User: An isoleucine on a helix of my target, the phosphomevalonate dehydratase small subunit, sits in the middle of the site facing my 94-residue minibinder. How do the two proteins meet?

Target: MKLKGRKIVGGKAEGEVIVSRKPLSFLGGVDPETGIVTDAESDIRGQSIAGKILVFPRGKGSTVGSYVIYALKKNNKAPKAIIVGEAETIVATGAIISDIPMVDGVDVSKLKTGMKVRVDADSGEVEILEDGE

Starting binder: SRMEEKFRTGVRLLKQLVAEVAKKLENIMAAGGEDAEAQIAQILADLNLIYEVFKDKFKDQIRKYERAFRRALREVLEGVDPKVAEMMKRVLGL

Structure prediction before any mutation:
């Protein structure tokens, strides 16, 4: 099954999905040294985004969120790609400076934690490879 | 080149970020309040951190296209409140 969105940051990635159903904050909500989600309001609190295909509806938080994404990349704890319902400039800026492929405009309700997907951000395509069991 | 394409995308995103920051600072100044100065200082510090990373990532492209890059950023600040524009130019090295 293929989902279609819009290219924000080019590149390709393949891997296991982690989905936040709530808006995600990077500043104060993700530990840049571990990739663990620490936001008390997050539905994925305690889980790591490191090396995953990270999915969320939209970001929340301050301009420093871009720098947190960059810090994650420096620490080898960044996601392999980012898929969102709606991209904010803060997240997109973090993705471009960190070389993280990013797509928005995707129906994120079609994605579940544990799925394996292939992201082609150059074409804006997300392909579900395995339905996660 | 792939790096040239990334730089073009990066500049578009940076311009959007600068515009959003300018609008946010104008709103804070217009509303006033006891924490306005501290909020403004924090937002400018945040912008500086991101800008330093951006400059480091694209240093070769910025050096090659320096005049156009600086002009693009100055153009975003046209029509912005003069006080906000001055603070942001200081952060952006304009």
């Amino acid at each position: 099954m293929k989902l279609k969105g819009r290219k924000i940051v080019g590149g390709k990635a393949e891997g296991e999905v982690i989905v936040s159903r709530k808006p995600l904050s990077f500043l104060g909500g993700v530990d840049p040294e571990t990739g663990i989600v620490t936001d008390a309001e997050s539905d994925i609190r305690g889980q790591s985004i490191a090396g995953k295909i990270l999915v969320f509806p939209r970001g929340k938080g301050s301009t420093v969120g871009s720098y947190v994404i960059y810090a994650l990349k420096k620490n080898n704890k960044a996601p392999k790609a980012i898929i969102v319902g709606e991209a904010e400039t803060i997240v997109a800026t973090g993705a471009i400076i960190s070389d993280i492929p990013m797509v928005d405009g995707v129906d994120v309700s079609k994605l579940k934690t544990g799925m394996k997907v292939r992201v082609d951000a150059d074409s804006g395509e997300v392909e579900i490879l395995e339905d996660g069991e | 080149s792939r790096m040239e394409e990334k730089f073009r995308t990066g500049v578009r995103l940076l311009k959007q970020l600068v515009a959003e920051v300018a609008k946010k600072l104008e709103n804070i100044m217009a509303a006033g309040g006891e924490d306005a100065e501290a909020q403004i200082a924090q937002i400018l510090a945040d912008l500086n951190l991101i800008y330093e990373v951006f400059k480091d990532k694209f240093k070769d492209q910025i050096r090659k296209y320096e005049r156009a890059f600086r002009r693009a950023l100055r153009e975003v600040l046209e029509g912005v409140d003069p006080k906000v524009a001055e603070m942001m130019k200081r952060v952006l090295g304009l």

Reply: That isoleucine is I96. The binder's first helix lays T9 and L13 against it and reaches along to target T89. The second helix covers target V64, Y67, Y70 and I97. All structures and binding effects here are computed, and would need experiments to confirm them. Each design is compared with the baseline, the best design so far.

User: Would ordering L49F with K57F give me a better binder than I have now?

Reply: On the second helix, L49 grazes target Y67, while K57 rests on target I97 and forms a salt bridge with D99. No, the prediction is a far worse binder, with no reliable pose. Losing the charge pair may contribute, but neither mutation is tested alone.

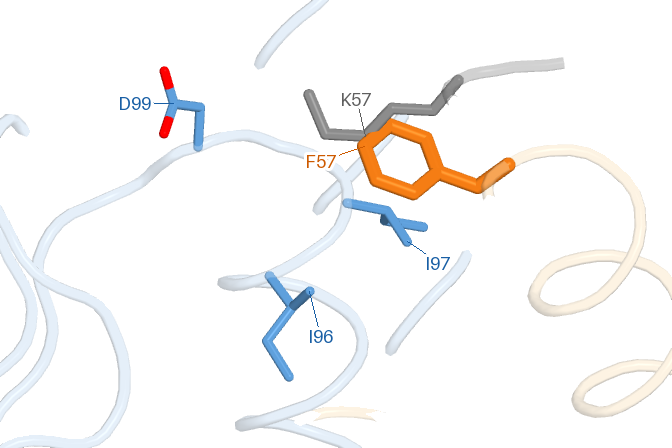
K57F beside target I96, I97 and D99, with the old side chain gray, the new one orange and target residues blue. The close-ups each come from a single predicted structure, whose polar contacts are dashed; the text goes by what most predictions agree on, which may be fewer bonds.

User: After R12E and A38E, does binding go down?

Reply: Neither R12, on the first helix, nor A38, on the second, has a steady target contact. No, predicted binding stays about level. The glutamates also make no lasting contact, and binder L17 leaves target T89 at little apparent cost.

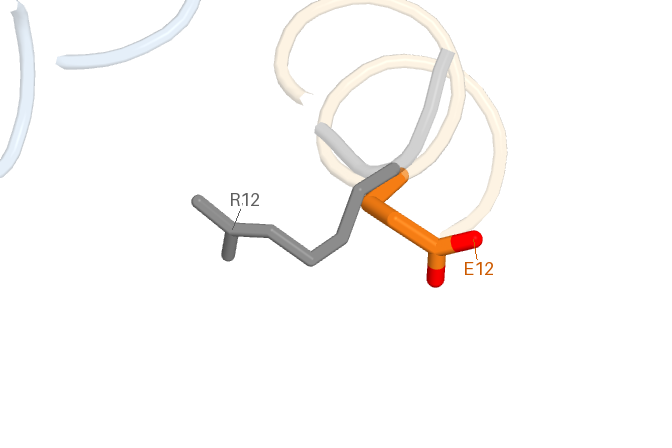
R12E, with no target residue near enough to draw.

User: How does binding shift, if at all, with E20D and L49M?

Reply: Binder E20 lies against target T89 and hydrogen bonds to it, and L49 brushes target Y67. Predicted binding shifts sharply downward, and no dependable pose emerges. The shorter aspartate may fail to reach T89, though the methionine could share the blame.

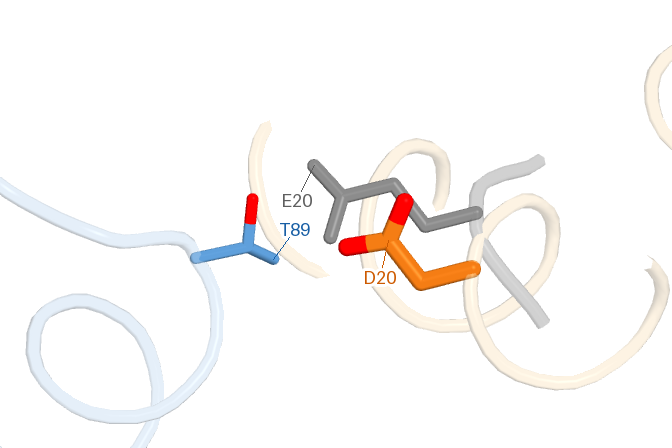
E20D beside target T89.

User: Would I50V with R67K give me a better binder?

Reply: On the second helix, I50 sits against target T63 and S66, while binder R67 has no steady partner. No, an equivalent binder is predicted. V50 keeps S66 but loses T63, and K67 stays unengaged, so the T63 contact seems dispensable here.

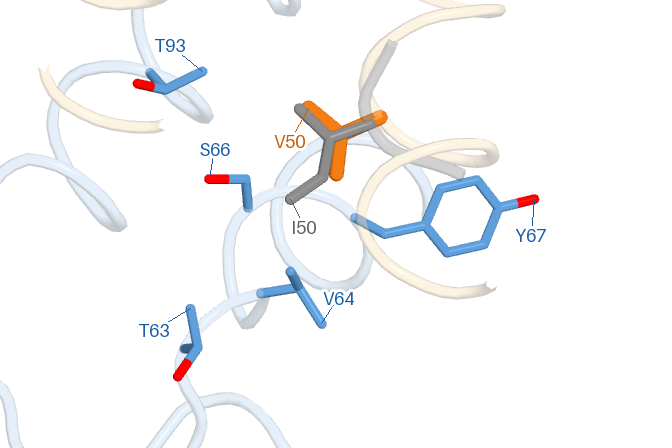
I50V among target T63, V64, S66, Y67 and T93.

User: Does binding drop after L49F and V53E?

Reply: Binder L49 only skims target Y67, but V53 nestles among target Y67, Y70 and I97. Yes, predicted binding drops. F49 meets both tyrosines, while E53 keeps only Y70. Binder L17 gains target I90, and I50 loses target T63. Putting a charge in a hydrophobic patch plausibly costs more than the new packing repays.

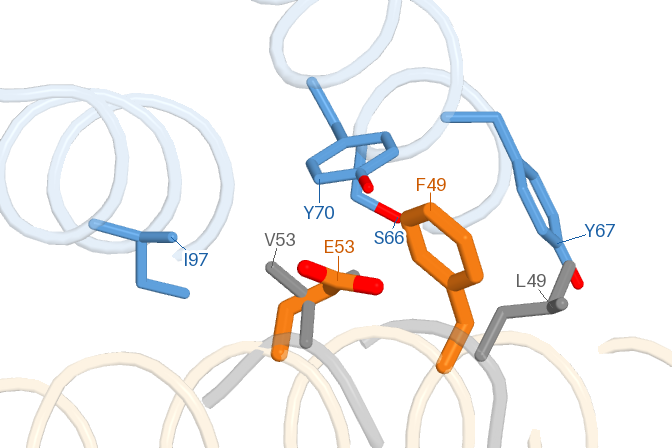
V53E and L49F near target S66, Y67, Y70 and I97.

User: How does binding shift with I50V alone?

Reply: The baseline's I50 still touches target T63 and S66. Predicted binding doesn't shift appreciably. Valine again keeps only S66, suggesting that a slightly smaller branched side chain serves about as well.

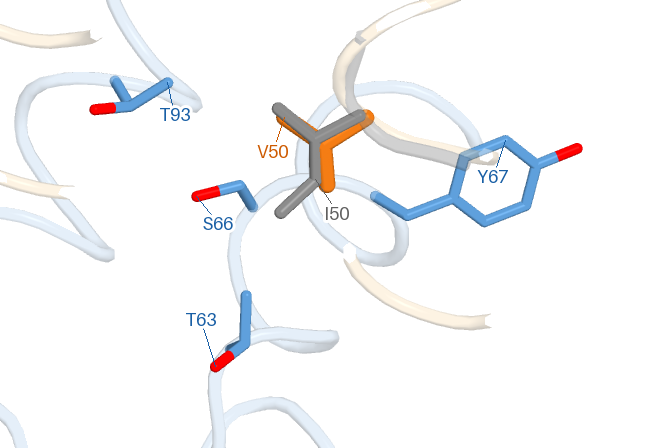
I50V beside target T63, S66, Y67 and T93.

User: Would ordering G10Y get me a better binder?

Reply: Binder G10, on the first helix, makes only glancing contact with target I96. No, a far worse binder is predicted, with no trustworthy placement on the target. Glycine has no side chain, so it may permit a close approach that a tyrosine ring blocks.

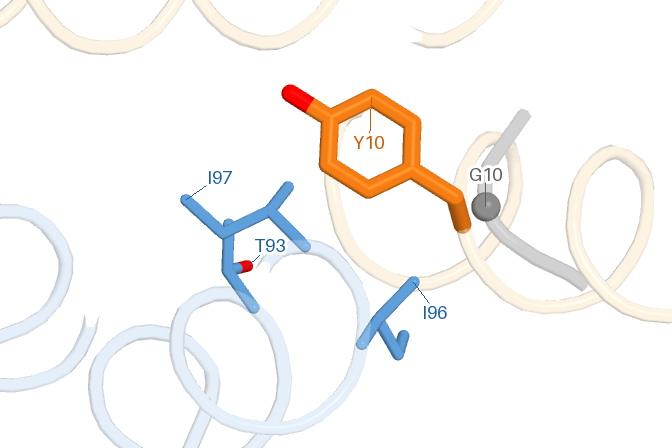
G10Y near target T93, I96 and I97.

User: After D46T and F54P, does binding go down?

Reply: On the second helix, D46 leans on target V64 and F54 grazes target I97. Yes, predicted binding falls steeply, and the pose becomes uncertain. Proline lacks the backbone hydrogen that a helix relies on, making it the likelier cause, although its effect isn't isolated.

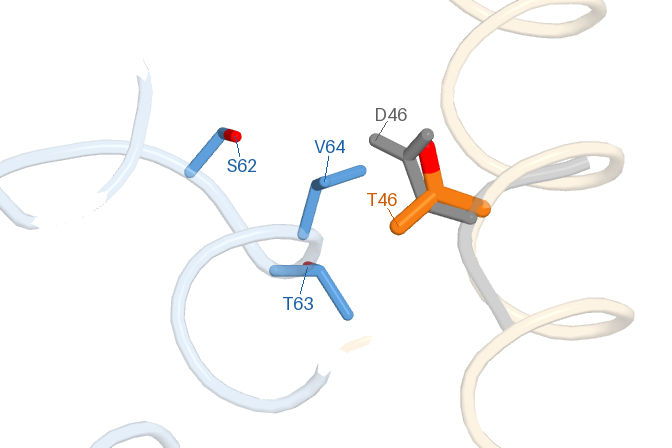
D46T laid onto the earlier design's pose, near target S62, T63 and V64.

User: Can you tell me how binding shifts with D46W and L49W?

Reply: Binder D46 contacts target V64, and L49, one turn along, just reaches target Y67. Computed binding shifts far downward, without a reliable pose. Two tryptophans may be too bulky for this face of the helix to seat.

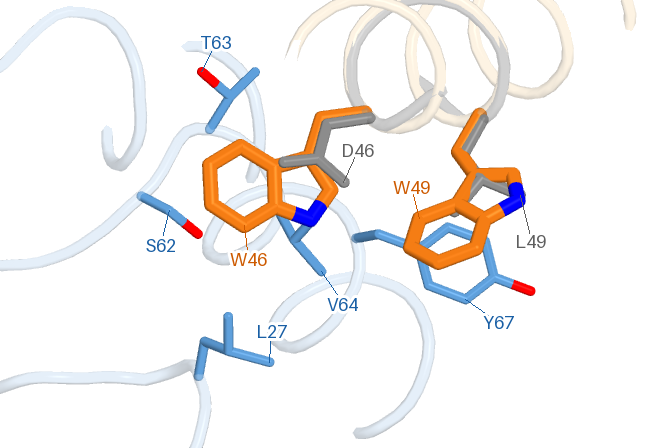
D46W and L49W laid onto the earlier design's pose, near target L27, T63, V64 and Y67.

User: Would L47F give me a better binder than I have now?

Reply: Binder L47, on the second helix, has no steady contact with the target. Yes, a far better binder is predicted, and it becomes the baseline. F47 has no steady contact either, so its contacts don't explain the gain. The ring might settle the binder's own helices, but that is conjecture.

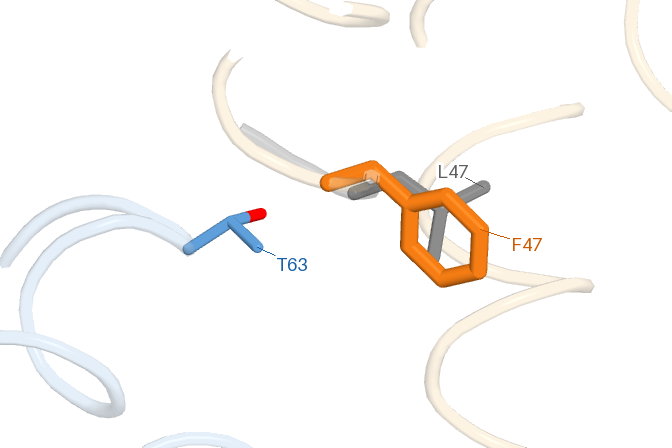
L47F with target T63 nearby.

User: With F47 carried forward, does binding go down after E20Q and I50V?

Reply: In this baseline, E20 touches and hydrogen bonds to target T89, and I50 rests on target S66. No, predicted binding goes up instead, and both mutations join the baseline. Q20 keeps both interactions, V50 adds target Y67, and binder Q16 gains a hydrogen bond to T89. A neutral amide may be easier to bury than a carboxylate. I50V made little difference earlier, which points toward E20Q, but that was without F47.

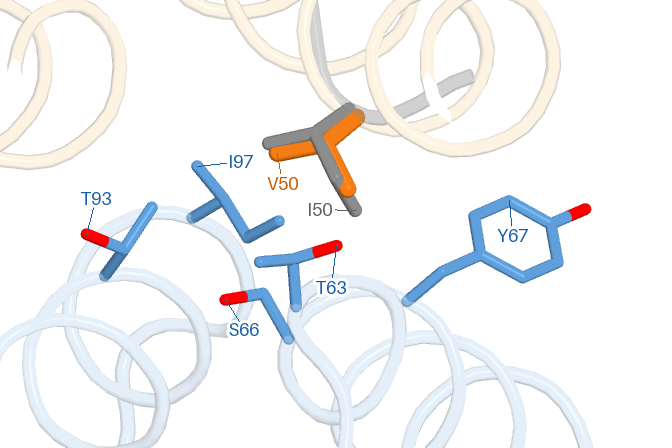
I50V among target T63, S66, Y67, T93 and I97.

User: How does binding shift, if at all, with L49V and F58Y?

Reply: Binder L49 now lies against target Y67, and F58, further along the second helix, brushes target I96. Predicted binding shifts downward. V49 and Y58 keep those same contacts, which leaves the decline unexplained. Valine's weaker preference for helices or an awkwardly placed hydroxyl could be responsible.

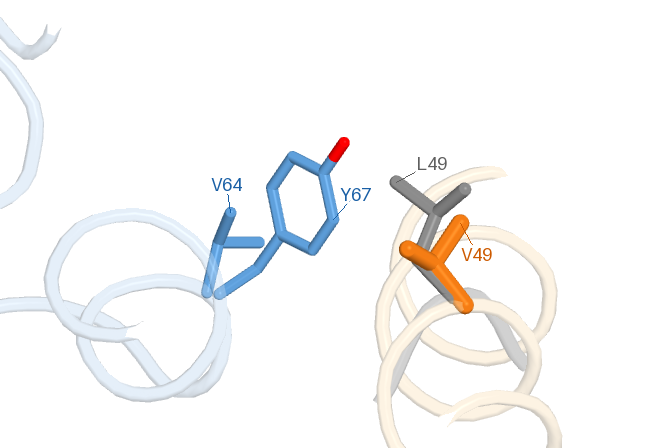
L49V beside target V64 and Y67.

User: Would ordering K15R give me a better binder?

Reply: Binder K15, on the first helix, has no lasting partner on the target. No, an equivalent binder is expected, so the baseline stands. R15 finds no partner either, as fits a like-charged swap outside the interface. Binder K57 picks up target I96 without evident benefit.

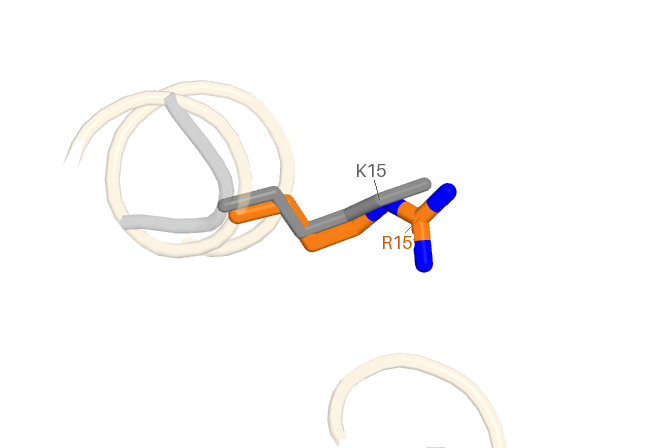
K15R, with no target residue close enough to show.

User: After K6R and I43N, is binding going down?

Reply: K6, on the first helix, touches target I96 and forms a salt bridge with D99, while I43, on the second, has no steady contact. No, predicted binding rises, and both mutations are carried forward. R6 keeps lysine's interactions, presses against D99 and hydrogen bonds to the backbone of target G10, as binder R2 now does too. N43 stays unengaged. Arginine's broad head, with its several hydrogen bond donors, probably suits this loop, though an indirect effect of N43 remains possible.

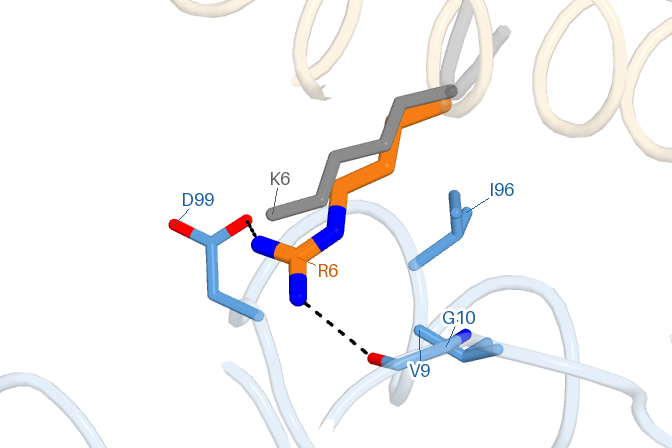
K6R near target V9, G10, I96 and D99.

User: How does binding shift with Q16K?

Reply: Binder Q16 sits against target T89 and hydrogen bonds to it. Predicted binding doesn't shift to speak of, and the baseline keeps Q16. K16 only skims T89, so that hydrogen bond seems to contribute little overall.

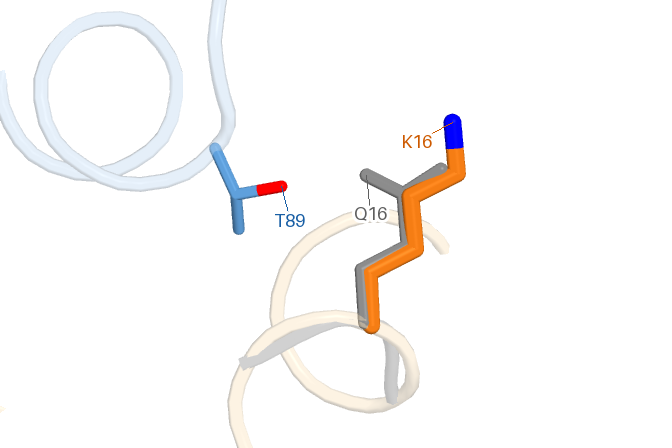
Q16K beside target T89.

User: Would F58I give me a better binder?

Reply: Binder F58 has just a light touch on target I96. No, the prediction is a far worse binder. I58 has no steady contact, binder R2 and R6 both lose their hydrogen bonds to target G10, and R2 loses a salt bridge with target D122. The ring may brace the start of the first helix against those loops.

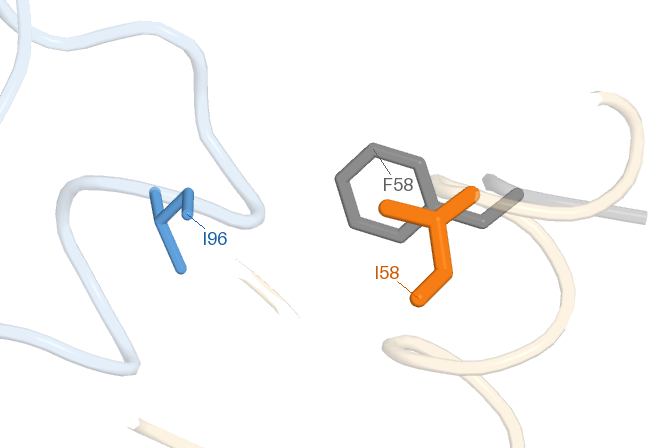
F58I beside target I96.

User: Does binding go down after F58S?

Reply: This replaces the same phenylalanine at the edge of target I96. Yes, predicted binding goes far down. S58 makes no lasting contact, and on the first helix R2 loses its bond to target G10, R6 its packing against target D99, and T9 its hold on target I96. That again suggests a supporting role for the ring.

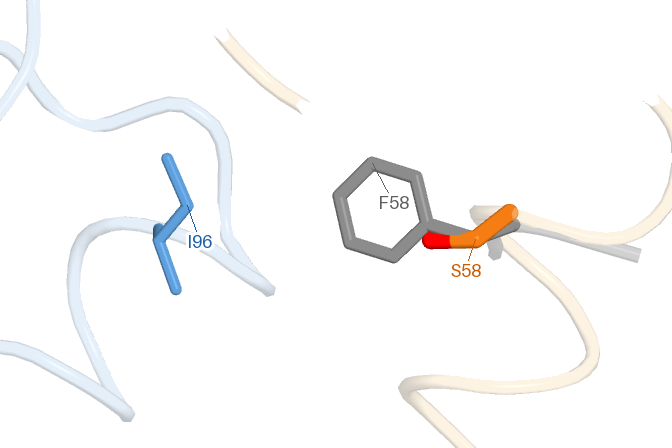
F58S beside target I96.

User: Which design comes out best overall?

Reply: The one carrying K6R, E20Q, I43N, L47F and I50V. It is predicted to bind far better than the start, with a confidently modelled interface.

Its sequence: SRMEERFRTGVRLLKQLVAQVAKKLENIMAAGGEDAEAQIAQNLADFNLVYEVFKDKFKDQIRKYERAFRRALREVLEGVDPKVAEMMKRVLGL

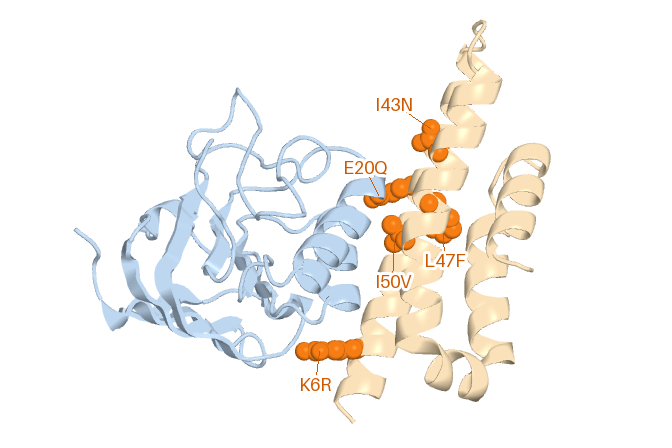
The whole final complex, with the target pale blue, the binder pale orange and side chains that differ from the start as orange spheres.

User: So what does this target want from a binder?

Reply: The predictions favor a snug, largely hydrophobic middle. Binder T9 and L13 cover target I96, L17 meets target T63 and T89, and L49, V50, V53 and F54 spread over the patch formed by target Y67, Y70 and I97. Either valine or isoleucine is tolerated at 50.

At the ends, they favor polar side chains with reach. Binder R2 and R6 bond to the target's G10 backbone, R6 and K57 pair with target D99, R2 with target D122, and E5 with target K7. At the other end, binder Q20 hydrogen bonds to target T89, while position 16 accepts glutamine or lysine. They also favor phenylalanine at binder 47 and 58, despite little direct contact.

The predictions argue against a bulky residue at binder 10 and against removing the ring at 58. Less certainly, since these mutations come in pairs, they disfavor a charge at 53, proline at 54, losing the lysine at 57, a shorter side chain at 20, and tryptophans together at 46 and 49.